Designing an antibody Fv against ClpS

The target is the ATP-dependent Clp protease adapter protein ClpS from Crossiella: MFPVVLHDDKATQMSVVAYALAEVCRIAPEEAVRLMLLVHNEGKAEVACYTSADEAERVVAQMHFHGIDATVAVTQ

The starting Fv, numbered sequentially along each chain, is our first reference: VH: EVHLVESGGGLVQPGRSLRLSCAASGFTFSDNSMHWVRQAPGKGLEWVSDISSDGGSTGYADSVKGRFTVSRDNAKNSLYLQMNSLRGEDTAIYYCAKELYFGKYSIPGLMDVWGQGTTVTVSS VL: DIQMTQSPILLSASVGDRVTITCRASQSVGFFVNWYQQRTNGSPRLLIYAATILLSGVPSRFSGSGSGTDFTLTINSLQPDDEADYYCQQNFNEHSTTFGAGTRLEIK

Every structure and every effect on binding here is a computer prediction, not a measurement.

Round 1. We begin with three replacements: heavy-chain K to R at position 104, light-chain F to M at position 31, and light-chain F to E at position 92. K104, in CDR-H3, grazes target N41. F31, in CDR-L1, rests against target A18, Y19, A22, P29 and V33. F92, in CDR-L3, lies against target S15 and hydrogen-bonds to it through the backbone. With all three, binding is expected to decrease relative to the reference. No reliable pose emerges, so losing two aromatic rings is only a possible cause.

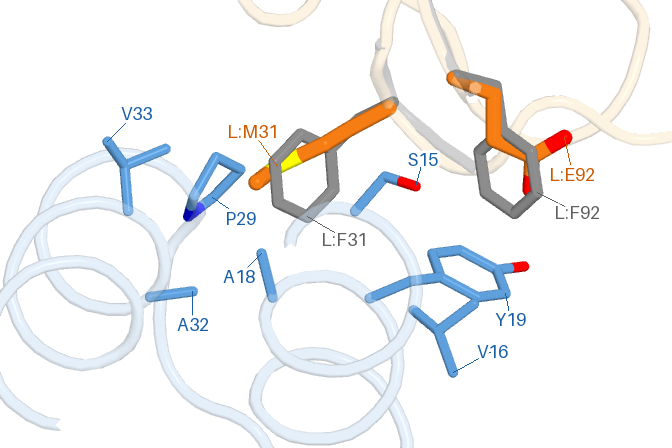
Light-chain F31M and F92E, overlaid on the earlier pose near target S15, Y19 and V33, with old side chains gray, new ones orange and target residues blue. Only one of the repeated predictions is pictured each time, with dashes for its possible hydrogen bonds; the text goes by what most predictions agree on, which may be fewer bonds.

Round 2. Now we take light-chain F to M at position 31 alone, at that same largely nonpolar patch. Versus the reference, it is predicted to bind far worse. The model cannot place the complex confidently. Methionine is hydrophobic too, so the patch may need the breadth and rigidity of a ring.

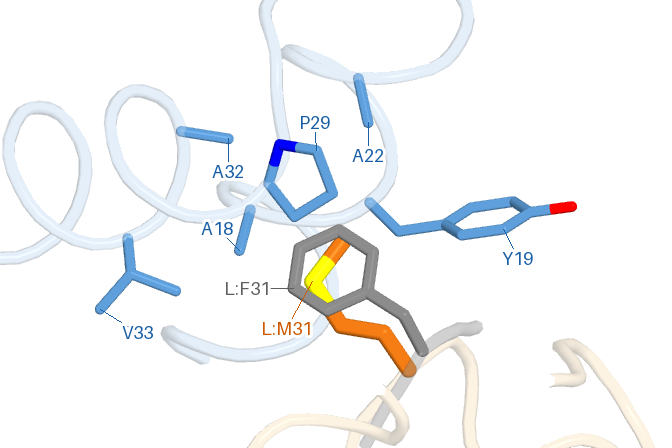
Light-chain F31M with target A18, Y19, A22, P29 and V33.

Round 3. We combine heavy-chain Y to I at position 105, light-chain G to N at position 30, and light-chain F to I at position 31. Y105, in CDR-H3, contacts target H40 and N41, hydrogen-bonding to the latter. G30 brushes target Y19, and F31 covers its patch. Per the model, this set probably impairs recognition severely. The pose is uncertain. Removing the F31 ring fits round 2, but the other replacements may contribute.

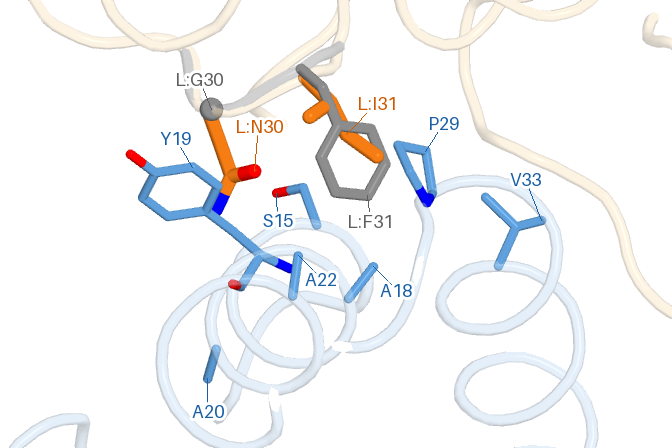
Light-chain F31I and G30N, overlaid on the earlier pose near target A18, Y19 and V33.

Round 4. Next is light-chain G to L at position 30, at the edge of target Y19. This variant should bind less tightly than the reference. We get no dependable pose, though CDR-L1 may rely on glycine's small size or backbone freedom.

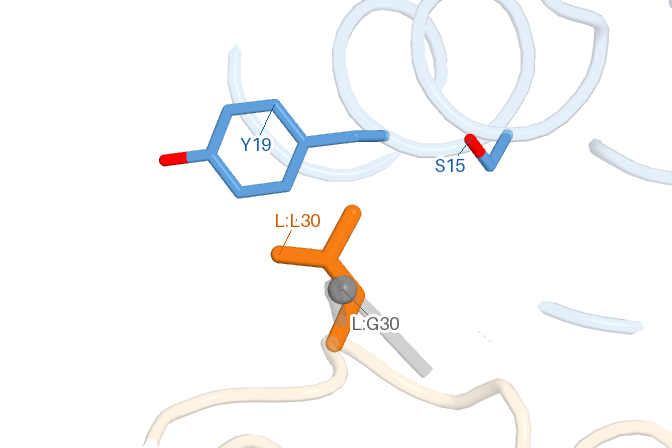
Light-chain G30L with target S15 and Y19.

Round 5. We try heavy-chain Y to R at position 105, where the tyrosine meets target H40 and N41. The predicted affinity stays about level, and we keep the reference. Arginine lies against H40 and hydrogen-bonds to its backbone, but approaches the target's positively charged K10. The new bond may offset that repulsion and the lost bond to N41.

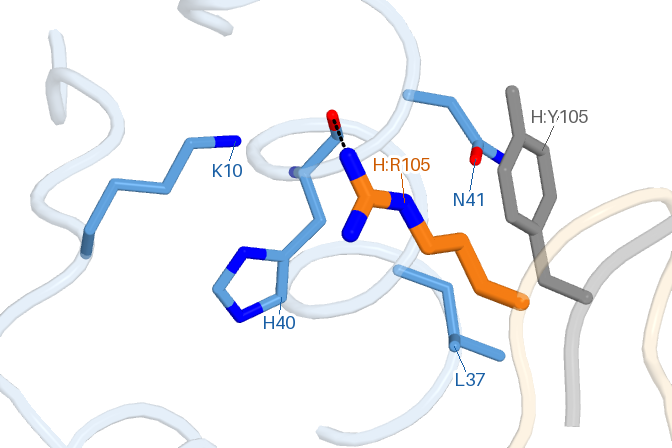
Heavy-chain Y105R with target K10, L37, H40 and N41.

Round 6. Here we have heavy-chain Y to F at position 105, light-chain F to G at position 32, and light-chain F to Y at position 92. Y105 hydrogen-bonds to target N41, F32 in CDR-L1 touches target S15 and A18, and F92 also meets S15. In the model, the binder appears to bind much less tightly. No trustworthy pose results. Stripping away the F32 side chain could leave a cavity, but that replacement is not isolated.

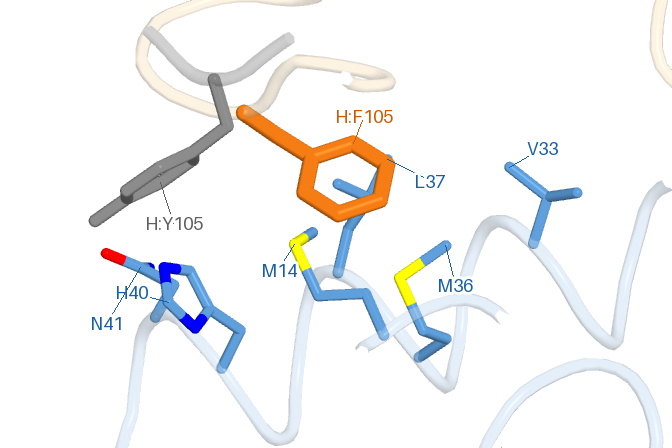
Heavy-chain Y105F, overlaid on the earlier pose near target L37, H40 and N41.

Round 7. We turn to CDR-L2, with light-chain I to V at position 53, where isoleucine leans on target E30. Binding is expected to increase, and this becomes the reference. Valine keeps the E30 contact. Elsewhere, heavy-chain I107 gains packing against target V33, while light-chain E94 loses a backbone hydrogen bond to target Q13. Perhaps the shorter side chain lets the Fv settle differently.

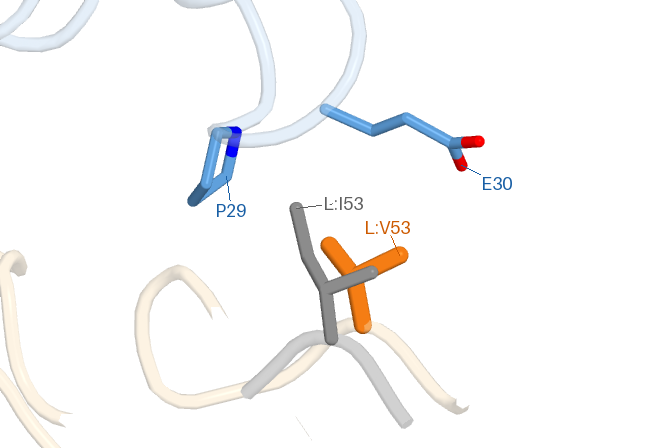
Light-chain I53V with target P29 and E30.

Round 8. We make heavy-chain Y to N at position 105, where the tyrosine now rests only against target N41. Versus the reference, this is predicted to bind better, and we carry it forward. Asparagine only skims target L37, H40 and N41, so the contacts do not explain the gain.

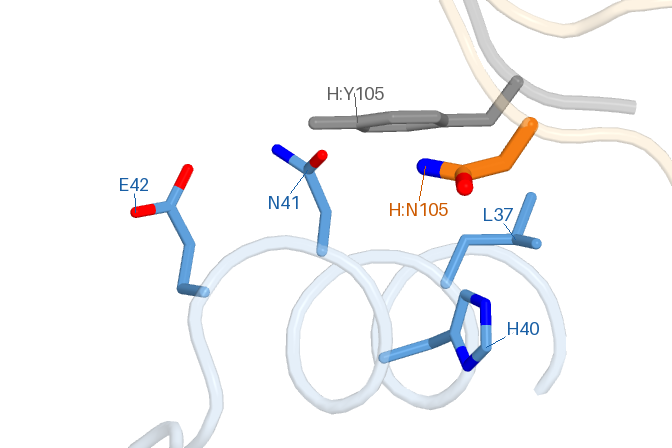
Heavy-chain Y105N with target L37, H40, N41 and E42.

Round 9. Three heavy-chain replacements in CDR-H3 come together: F to Y at position 102, N to Y at position 105, and S to P at position 106. F102 sits against target L37, N105 makes its glancing contacts, and S106 grazes target M14 and L37. Per the model, the set probably enhances recognition, and it becomes the reference.

Y102 hydrogen-bonds to target E30 and packs against E30, R34 and L37. The restored Y105 now lies along target L37, N41 and E42, hydrogen-bonding to E42. P106 just brushes L37, and light-chain F32 gains target M36. Tyrosine plausibly suits this surface, offering a ring to leucine and a hydroxyl to glutamate, while proline may stiffen the loop. The credit belongs to the set.

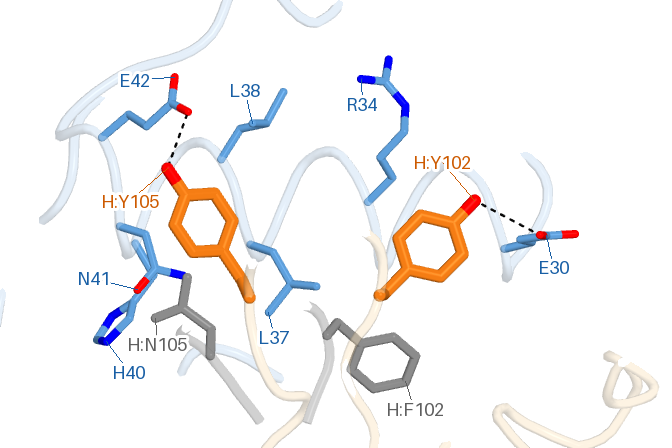
Heavy-chain N105Y and F102Y with target E30, R34, L37, N41 and E42.

Round 10. Staying in CDR-H3, we try heavy-chain I to V at position 107, which touches target V33. The variant should bind about as well as the reference, which we retain. Valine makes only light contact with target V33 and L37, suggesting that close packing here matters little.

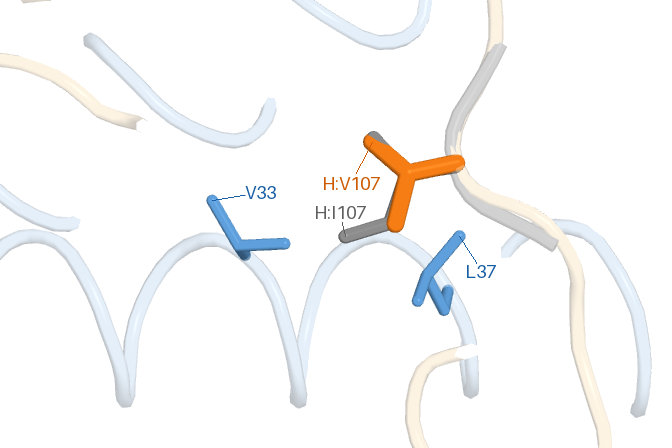
Heavy-chain I107V with target V33 and L37.

Round 11. We combine heavy-chain Y to F at position 102, light-chain F to Y at position 32, and light-chain Y to F at position 49. Y102 hydrogen-bonds to target E30, F32 contacts target S15, A18 and M36, and framework Y49 grazes E30. The predicted affinity sinks far below the reference, and the pose is unresolved. Two hydroxyls vanish near E30 and one appears at a mostly nonpolar site; either change could be costly.

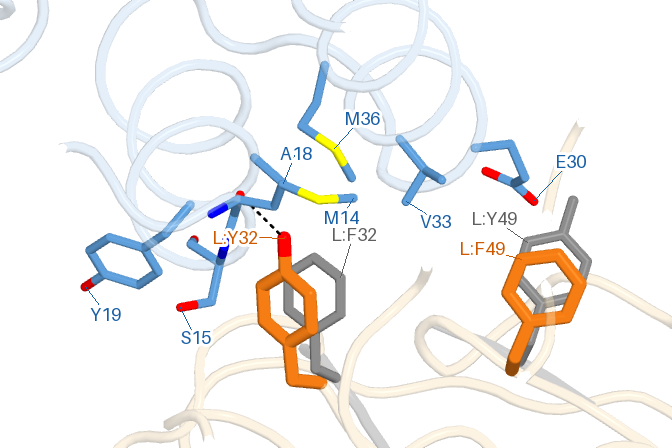
Light-chain F32Y and Y49F with target S15, A18, E30 and M36.

Round 12. Next come heavy-chain P to K at position 108, light-chain F to Y at position 31, and light-chain Y to G at position 49. P108, in CDR-H3, rests on target M14. F31 now covers target A18, Y19, A22, P29 and A32, and Y49 skims target E30. The modelled binder appears to bind far less tightly. Without a credible pose, we can only suspect that a charge and a hydroxyl fit these nonpolar contacts poorly.

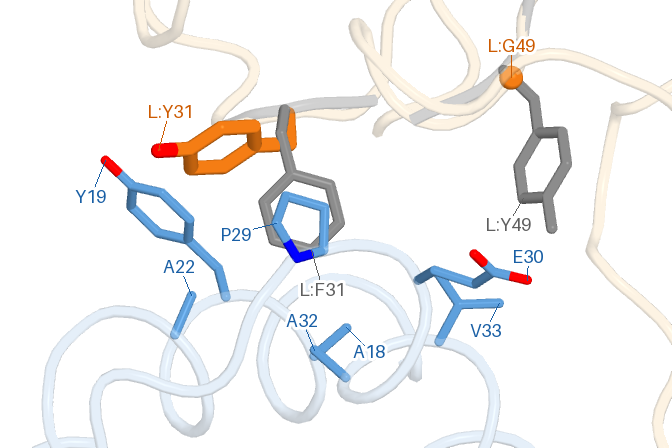
Light-chain F31Y and Y49G, overlaid on the earlier pose near target Y19, P29 and E30.

Round 13. We take heavy-chain Y to H at position 105, light-chain F to S at position 92, and light-chain N to H at position 93. Y105 hydrogen-bonds to target E42, F92 meets target S15, and N93 hydrogen-bonds to target Q13. Binding is expected to decrease sharply. All three positions keep their hydrogen bonds, and H93 adds packing against Q13. But H105 loses packing against E42, S92 against S15, and heavy-chain Y102 against target L37. Hydrogen bonds alone seem insufficient.

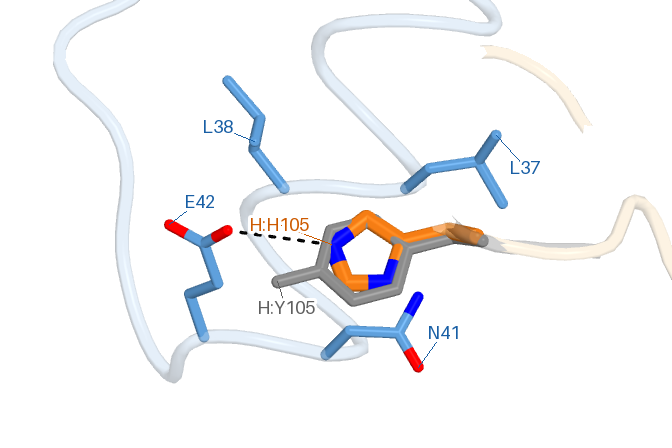
Heavy-chain Y105H with target L37, L38, N41 and E42.

Round 14. Now we make heavy-chain Y to E at position 105, where the ring spans target L37, N41 and E42. Versus the reference, it is predicted to bind far worse. Glutamate still touches L37 and N41 but loses E42, hydrogen bond included, and light-chain F32 loses target M36. Repulsion between the two glutamates is a likely reason.

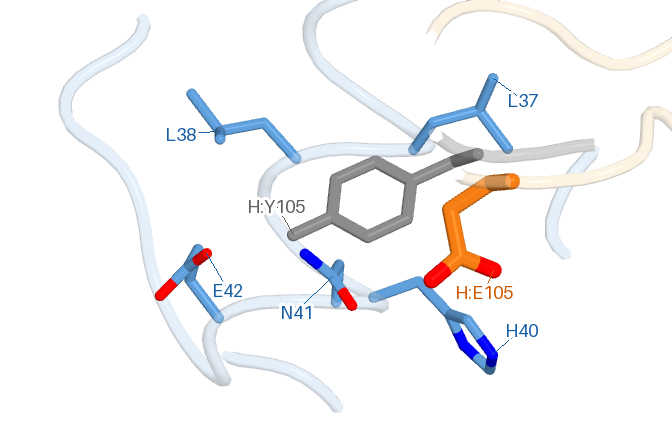
Heavy-chain Y105E with target L37, N41 and E42.

Round 15. We revisit light-chain G to L at position 30, still just brushing target Y19 in the current reference. Per the model, it probably impairs recognition. Leucine packs against target S15 and Y19, so added contact does not ensure a gain. As in round 4, the loop may prefer glycine.

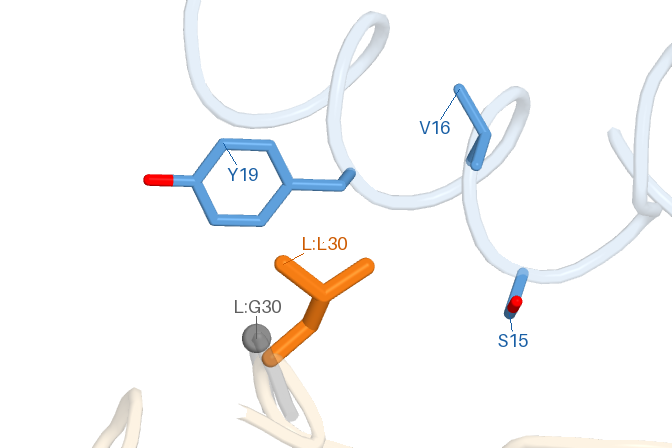
Light-chain G30L with target S15, V16 and Y19.

The best design overall comes from round 9: VH: EVHLVESGGGLVQPGRSLRLSCAASGFTFSDNSMHWVRQAPGKGLEWVSDISSDGGSTGYADSVKGRFTVSRDNAKNSLYLQMNSLRGEDTAIYYCAKELYYGKYPIPGLMDVWGQGTTVTVSS VL: DIQMTQSPILLSASVGDRVTITCRASQSVGFFVNWYQQRTNGSPRLLIYAATVLLSGVPSRFSGSGSGTDFTLTINSLQPDDEADYYCQQNFNEHSTTFGAGTRLEIK

It differs from the start by heavy-chain F102Y and S106P and light-chain I53V. It is predicted to bind far better, with a confidently modelled interface.

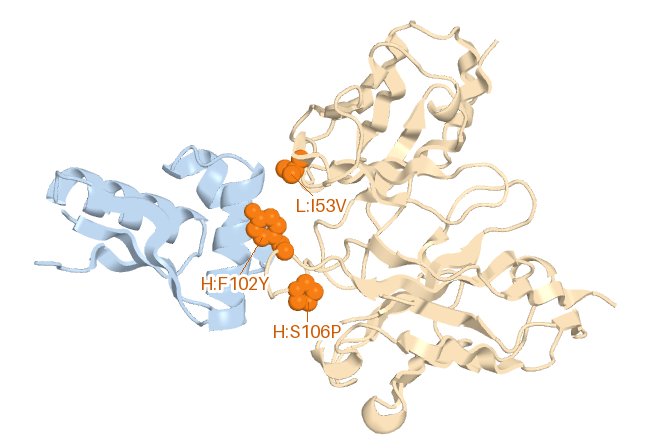
The final complex, with the target pale blue, the binder pale orange and side chains that differ from the start as orange spheres.

So what does this mostly helical site want? On the light chain, the predictions favor F31 over the nonpolar patch around target Y19, glycine beside it, and the smaller valine at position 53. F32 and F92 near target S15, and N93 at target Q13, also carry the interface, though none is tested alone.

On the heavy chain, they favor tyrosines at 102 and 105, touching target L37 and hydrogen-bonding to target E30 and E42, together with P106. P108 covers target M14, and position 107 accepts isoleucine or valine.

They argue against methionine at light-chain 31, a bulky leucine at light-chain 30, and a negative charge at heavy-chain 105.